Researcher: The target is PhnH, a subunit of alpha-D-ribose 1-methylphosphonate 5-triphosphate synthase from Gammaproteobacteria: MNSIALQIGFQEPVTDAQQVFRSLLKVMSEPGVIESLDQATTLETLCPAAFSTCLALLDSTTRIWLAEPFNSDAVAKNLSFHTGCRLTQTVGEADFVLCRADQLPQLDQLKRGSAEYPDRGCTLLVQVDQISDTALPESTVLRLQGPGIPGQRTLAISSLPRELIHYLTGRPDPFPLGLDIVLLADNVVTAIPRTTRVEVN

The starting design is a 73-residue minibinder: MISLEELVKVLRKNFGNKDDLDPSAAIMLAKFLRRALESGVVDEAMIKEFLKNPNPEKLEELIELIKEKRRRR

Computed backbone of the complex, before any changes:
């Protein structure tokens, strides 16, 4: 079977990776800010922001777990080819989880890091249909507070699953342990890192 | 070897000549730098030079170097 086509990743790998990483630092520093990520194009159902994020963050030292529908041969082959990342079938080993919001793995199985090594916690790359700074029909509206947020910030996300909302509002892990959540839709990204307090409006 | 705690502390202290970097952003950057060091793409001297005055421009230069070296590997 030789039918799996490799797709172009970044058109300008060095420059594009710099831009993506700058945007990712922005959304982690100012949770709930929405940034553009469109340096890569759609790969099957993986949106441009999600593919761009993978291209920037993955490398040969990282293990990524792919939920359906992202566990296709085409996505797996393209991610491995462009980044050298390691695919894992064991979600508890993953440095990154790539999933749609409706295919969230069991969160209690994911690495939280440790006080000595908080960087070993899992980062969830969650693709959603829509991200907005204003309320949308049938969206979950979150109120964010914490480091990098002056006062509070409103973030509207389409169709967040109850399990993720419960995790975000409960935040069971003491700092510096925890999961960082990166939300991706079409050409935009936002983040809700472990330090962000979350309430549902 | 540079400890992650030291990386996070330095990165939080005045990144970009404005405010301290948020703890989670500092952790993400530290993850990136630690992985680059562990893979041999950069060495401790390069990291230590960056940490003397971390800022977005120097970070972009370091990312460029890391991606260039990965492309050759």
């Amino acid at each position: 079977m030789n039918s799996i086509a490799l797709q172009i990743g970044f058109q300008e790998p060095v420059t594009d990776a710099q831009q993506v990483f700058r945007s990712l630092l922005k959304v982690m520093s100012e949770p709930g800010v929405i940034e553009s990520l469109d340096q890569a194009t759609t790969l099957e159902t993986l949106c441009p922001a999600a593919f761009s994020t993978c291209l920037a963050l993955l490398d040969s030292t990282t293990r990524i777990w792919l939920a359906e529908p992202f566990n296709s041969d085409a996505v797996a082959k393209n991610l491995s080819f462009h980044t050298g990342c390691r695919l894992t079938q064991t979600v508890g080993e993953a440095d990154f989880v790539l999933c749609r919001a409706d295919q969230l793995p069991q969160l209690d199985q994911l690495k939280r890091g440790s006080a000595e090594y908080p960087d070993r916690g899992c980062t969830l790359l969650v693709q959603v249909d829509q991200i907005s700074d204003t309320a949308l029909p049938e969206s979950t509206v979150l109120r964010l507070q914490g480091p990098g947020i002056p006062g509070q910030r409103t973030l509207a996300i389409s169709s967040l699953p109850r399990e993720l909302i419960h995790y975000l509002t409960g935040r069971p892990d003491p700092f510096p342990l925890g999961l960082d959540i990166v939300l991706l839709a079409d050409n935009v990204v936002t983040a809700i890192p472990r330090t962000t307090r979350v309430e549902v409006n | 070897m540079i400890s992650l705690e030291e990386l996070v502390k330095v990165l939080r202290k005045n990144f970009g000549n404005k405010d301290d970097l948020d703890p989670s952003a500092a952790i993400m950057l530290a993850k990136f730098l630690r992985r680059a060091l562990e893979s041999g793409v950069v060495d401790e001297a390069m990291i230590k030079e960056f940490l003397k005055n971390p800022n977005p421009e120097k970070l972009e230069e370091l990312i460029e170097l890391i991606k260039e070296k990965r492309r050759r590997r």

How does it sit?

Modeller: Every verdict on binding here, like every structure, is computed rather than measured. The binder's second helix lays Met28 against target Leu24, Leu25 and Met28, and Leu29 and Phe32 against target Phe21. Its fourth helix adds Ile63 beside that same ring and forms salt bridges with target Arg22 and Asp59.

Researcher: The first candidate carries I27W and L29D in the second helix, where Ile27 touches target Pro118 and Asp119, and Leu29 target Phe21. Is it predicted to be the better binder?

Modeller: No, predicted far worse, with no reliable placement on the target. Tryptophan may be too bulky, or aspartate costly to bury against an aromatic ring.

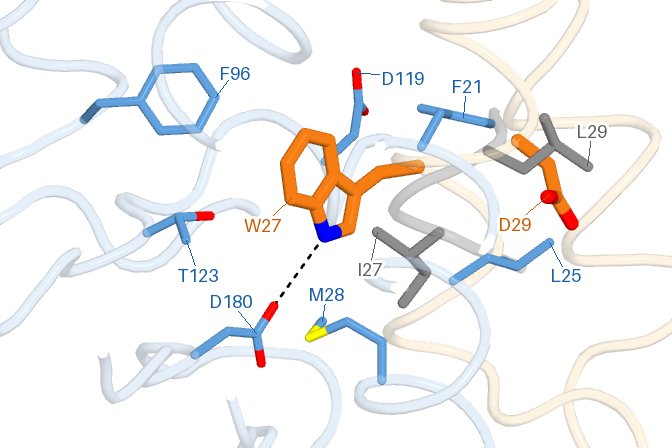
I27W and L29D near target Phe21 and Asp119, with old side chains gray, new ones orange and target residues blue. Throughout, dashed lines are the polar contacts of just the one model drawn; the discussion ignores those that don't recur across predictions.

Researcher: Binder Ser24 rests against target Pro193, and binder Glu60 pairs with target Arg22. Does S24I with E60K help or hurt?

Modeller: It hurts predicted binding, and the pose is uncertain. Isoleucine could crowd a tight spot, or lysine could repel the arginine. The starting design remains the running best.

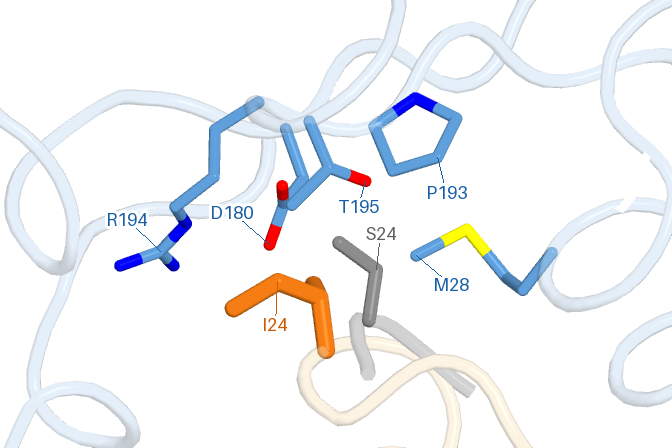
S24I near target Pro193, Arg194 and Thr195.

Researcher: Leu21, in a binder loop, only grazes target Ser29. Is the L21K candidate worse at binding than the running best?

Modeller: No, it's predicted to be far better, and carries forward. Lys21 lies against target Ser29 and forms a salt bridge with Glu30. Binder Asp22 gains a backbone-to-backbone hydrogen bond with target Ser29 and contacts with Pro31 and Pro147. The charge pair probably anchors the loop.

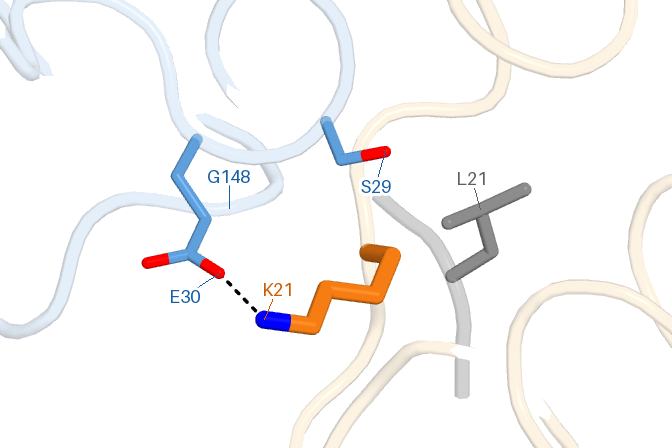
L21K near target Ser29 and Glu30, with the old binder laid onto the new pose.

Researcher: Binder Met1 has no steady contact. Binder Lys31 now touches target Phe96 and hydrogen-bonds to Thr123 and the backbone of Asp95 and Gly121. Is a candidate with M1V and K31F going to bind worse?

Modeller: Yes, far worse in the prediction. Val1 remains unengaged, while Phe31 meets target Thr62, Phe96 and Asp119 without those hydrogen bonds. Their loss is the likeliest cause, though the substitutions aren't separated.

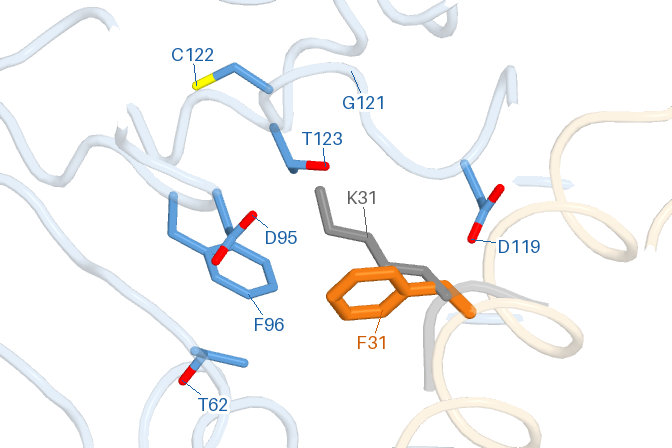
K31F among target Asp95, Phe96, Gly121 and Thr123.

Researcher: Binder Arg35 touches target Thr62 and pairs with Asp95, but lies near the target's positive Lys111. Binder Arg71 touches target Pro13. Any binding benefit from R35Q with R71M?

Modeller: Yes, a predicted benefit, and both are kept. Gln35 hydrogen-bonds to the backbone of target Leu57 and touches Asp59 and Thr62; Met71 stays on target Pro13. Relieved repulsion, the new bond or a greasier partner for proline could each contribute.

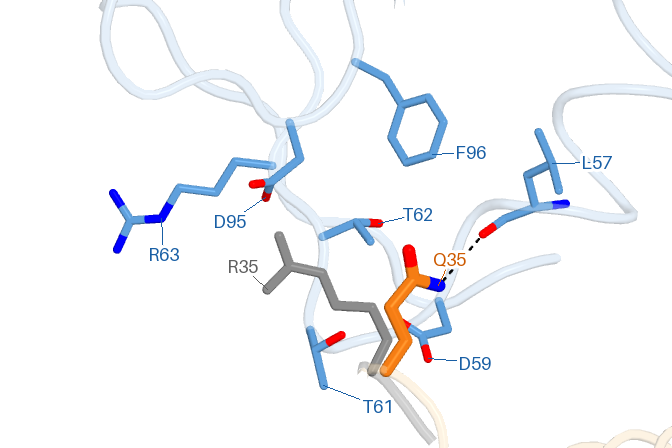
R35Q near target Leu57, Asp59, Thr62 and Asp95.

Researcher: Binder Leu4 touches target Pro118. Binder Lys67 lies against target Val14 and Ala17 and hydrogen-bonds to the backbone of Leu55. If the running best acquires L4P and K67I, which direction would binding move?

Modeller: Upward, by the prediction, so both stay. Pro4 meets target Tyr117, and Ile67 settles against target Ala17, Gln18 and Phe21. That largely nonpolar patch plausibly prefers isoleucine to lysine, though proline may share the credit.

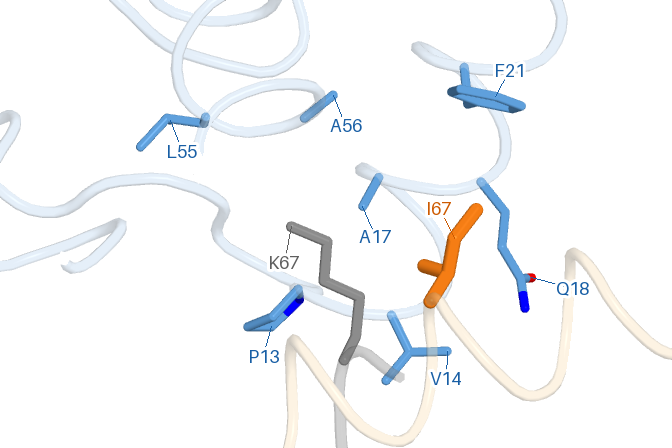
K67I near target Ala17, Gln18 and Phe21.

Researcher: Asn55, in a binder loop, makes no lasting target contact. Is the N55S candidate predicted to be the better binder?

Modeller: No, predicted comparable, and it isn't kept. Serine finds no partner either, which probably explains it.

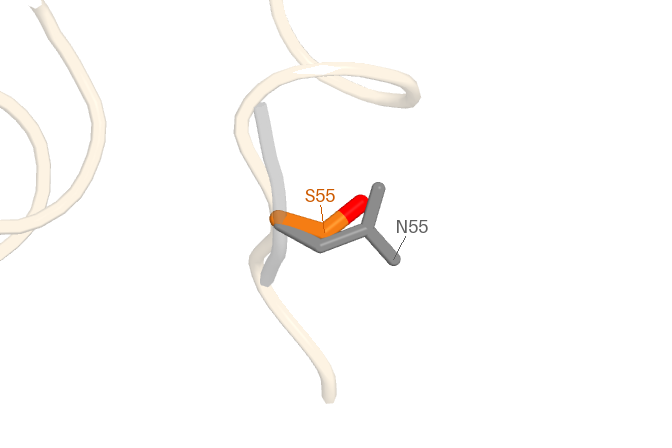
N55S, with no target residue close enough to draw.

Researcher: Binder Met28 nestles among target Phe21, Leu24, Leu25 and Met28, while binder Lys31 holds its hydrogen bonds beside target Phe96. Does M28N with K31M help or hurt?

Modeller: It hurts predicted binding badly, leaving no dependable pose. Asparagine would put a polar amide in a hydrophobic patch, and methionine cannot donate lysine's hydrogen bonds. Either could be responsible.

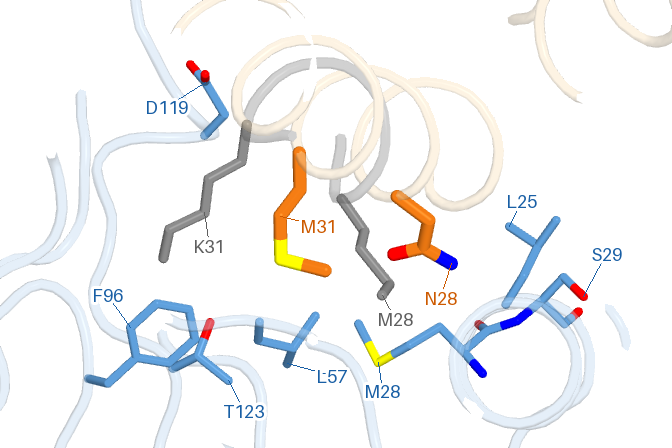
M28N and K31M near target Leu25, Met28, Phe96 and Thr123.

Researcher: Binder Leu29 touches target Phe21 and Leu25, and binder Ser39 brushes target Asp59, Ser60 and Thr61. Is a candidate with L29Y and S39E worse at binding than the running best?

Modeller: Yes, predicted worse. Tyr29 keeps both partners. Glu39 hydrogen-bonds to target Ser60 but presses its negative charge against Asp59, and binder Phe15 and Ala25 lose contacts. Repulsion or tyrosine's bulk may be unsettling the fit.

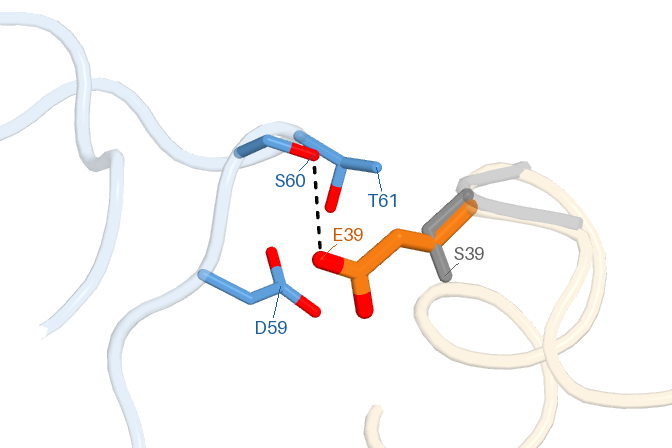
S39E beside target Asp59, Ser60 and Thr61.

Researcher: Binder Glu60 still pairs with target Arg22, and binder Arg70 hydrogen-bonds to the backbone of target Ala56. Are E60N and R70Q going to make it bind worse?

Modeller: No, it's expected to bind about equally, and neither is adopted. Asn60 only skims target Arg22, and Gln70 target Asp59. Both original interactions therefore look dispensable, so losing the salt bridge alone probably doesn't explain the earlier candidate with E60K.

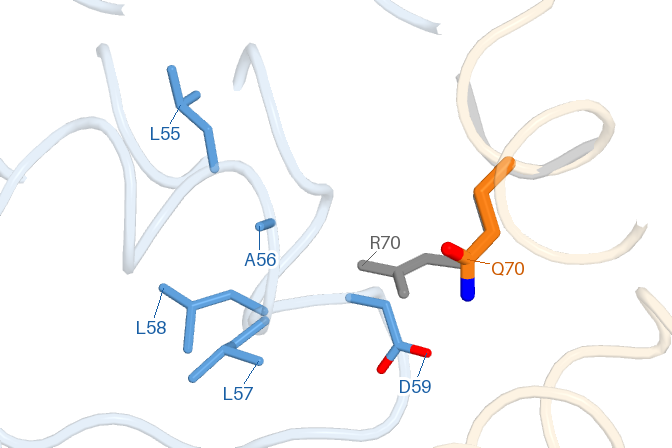
R70Q near target Ala56 and Asp59.

Researcher: Binder Phe15 leans on target Leu25 and Ser29, and binder Glu38 on target Thr61. Any benefit from F15Y with E38R?

Modeller: No predicted benefit, no harm, so the running best stands. Tyr15 retains target Leu25, and Arg38 retains target Thr61 despite approaching positive Arg120. Both positions seem tolerant.

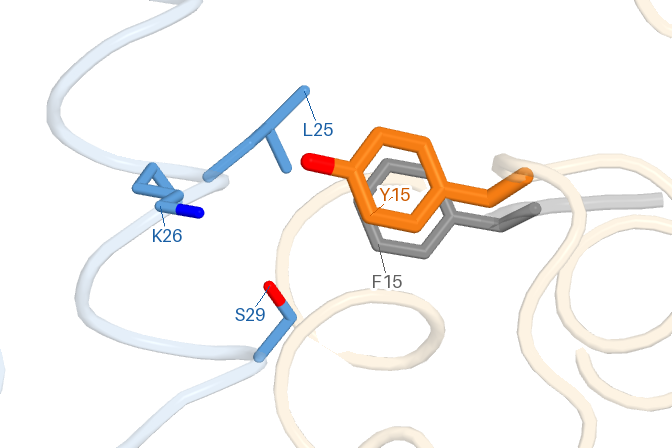
F15Y near target Leu25, Lys26 and Ser29.

Researcher: Binder Leu29 and Phe32 both touch target Phe21, the leucine also reaching Leu25. With L29V and F32S, which way would binding move?

Modeller: Probably nowhere; the prediction stays flat and neither is kept. Val29 touches only target Leu25, while Ser32 still meets target Phe21. Large side chains appear unnecessary at these two positions.

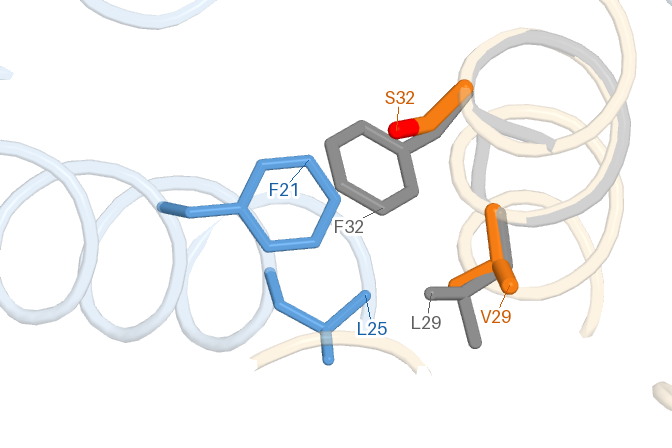
L29V and F32S beside target Phe21 and Leu25.

Researcher: Binder Ser39 lightly contacts the target loop from Asp59 to Thr61. Binder Glu64 touches target Gln18 and pairs with Arg22. Is a candidate with S39A and E64A predicted to be better?

Modeller: No, predicted comparable, and it's set aside. Ala39 brushes the same loop, and Ala64 just reaches target Val14 and Gln18. This salt bridge also seems expendable.

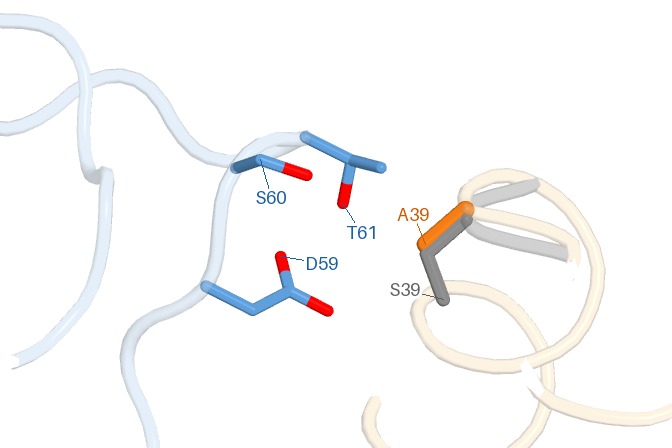
S39A beside target Asp59, Ser60 and Thr61.

Researcher: Binder Met28 occupies the hydrophobic patch around target Leu24, and binder Ile67 touches target Ala17, Gln18 and Phe21. Does M28L with I67M help or hurt?

Modeller: Neither, as modelled, so the running best is unchanged. Leu28 keeps methionine's partners, and Met67 covers target Val14, Ala17 and Phe21. Hydrophobic character probably matters more than exact shape.

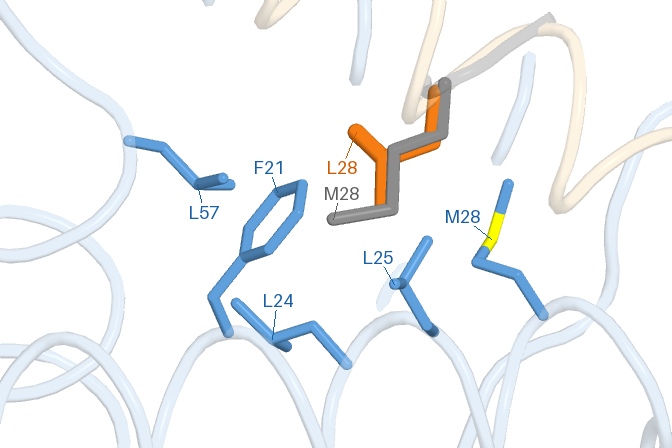
M28L among target Phe21, Leu24, Leu25 and Met28.

Researcher: Binder Gln35 now hydrogen-bonds to target Asp59 as well as the backbone of Leu57. Is the Q35N candidate worse at binding than the running best?

Modeller: Yes, predicted worse. Asn35 loses both bonds and turns to target Thr61 instead. It offers the same amide on a side chain one carbon shorter, so this lone substitution suggests that reach matters.

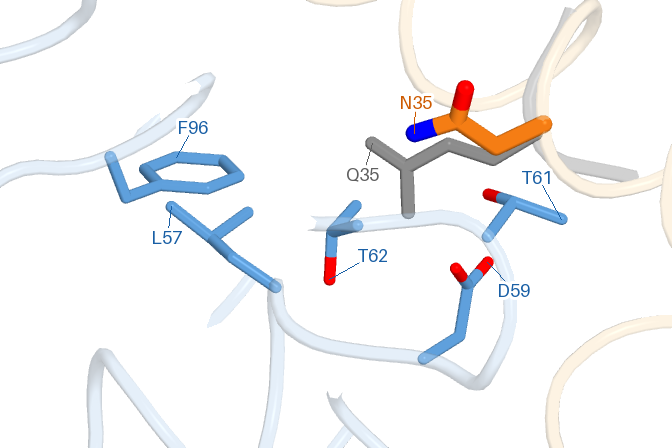
Q35N near target Leu57, Asp59 and Thr61.

Researcher: Which design is best overall?

Modeller: The one carrying L4P, L21K, R35Q, K67I and R71M, predicted to bind far better than the start, with a confidently modelled interface: MISPEELVKVLRKNFGNKDDKDPSAAIMLAKFLRQALESGVVDEAMIKEFLKNPNPEKLEELIELIIEKRMRR

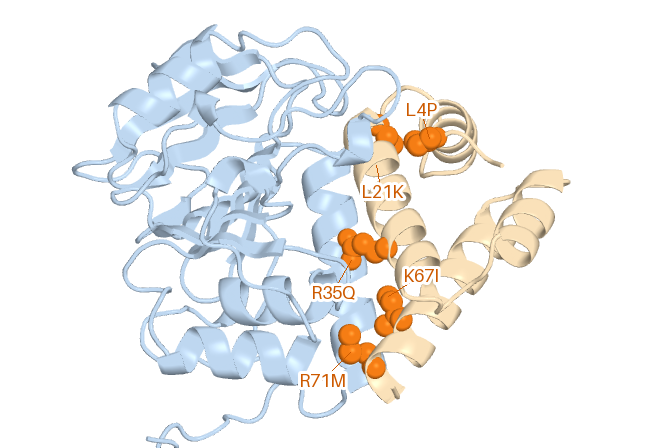
The final complex, target pale blue and binder pale orange, with side chains that differ from the start as orange spheres.

Researcher: What does this target want from a binder?

Modeller: The predictions favor a hydrophobic center flanked by well-placed polar groups. The clearest evidence supports binder Lys21 beside target Glu30, and binder Gln35 reaching target Leu57 and Asp59. Paired substitutions suggest methionine or leucine at binder position 28, isoleucine or methionine at 67, and lysine at 31 to donate hydrogen bonds. Binder Pro4 and Met71 accompany gains, though their own shares are unknown.

The predictions disfavor shortening binder Gln35. Less certainly, because these changes come in pairs, they discourage a nonpolar residue at binder position 31, a polar one at 28, extra bulk at 24 or 27, aspartate or tyrosine at 29, and like charges facing target Asp59 or Arg22.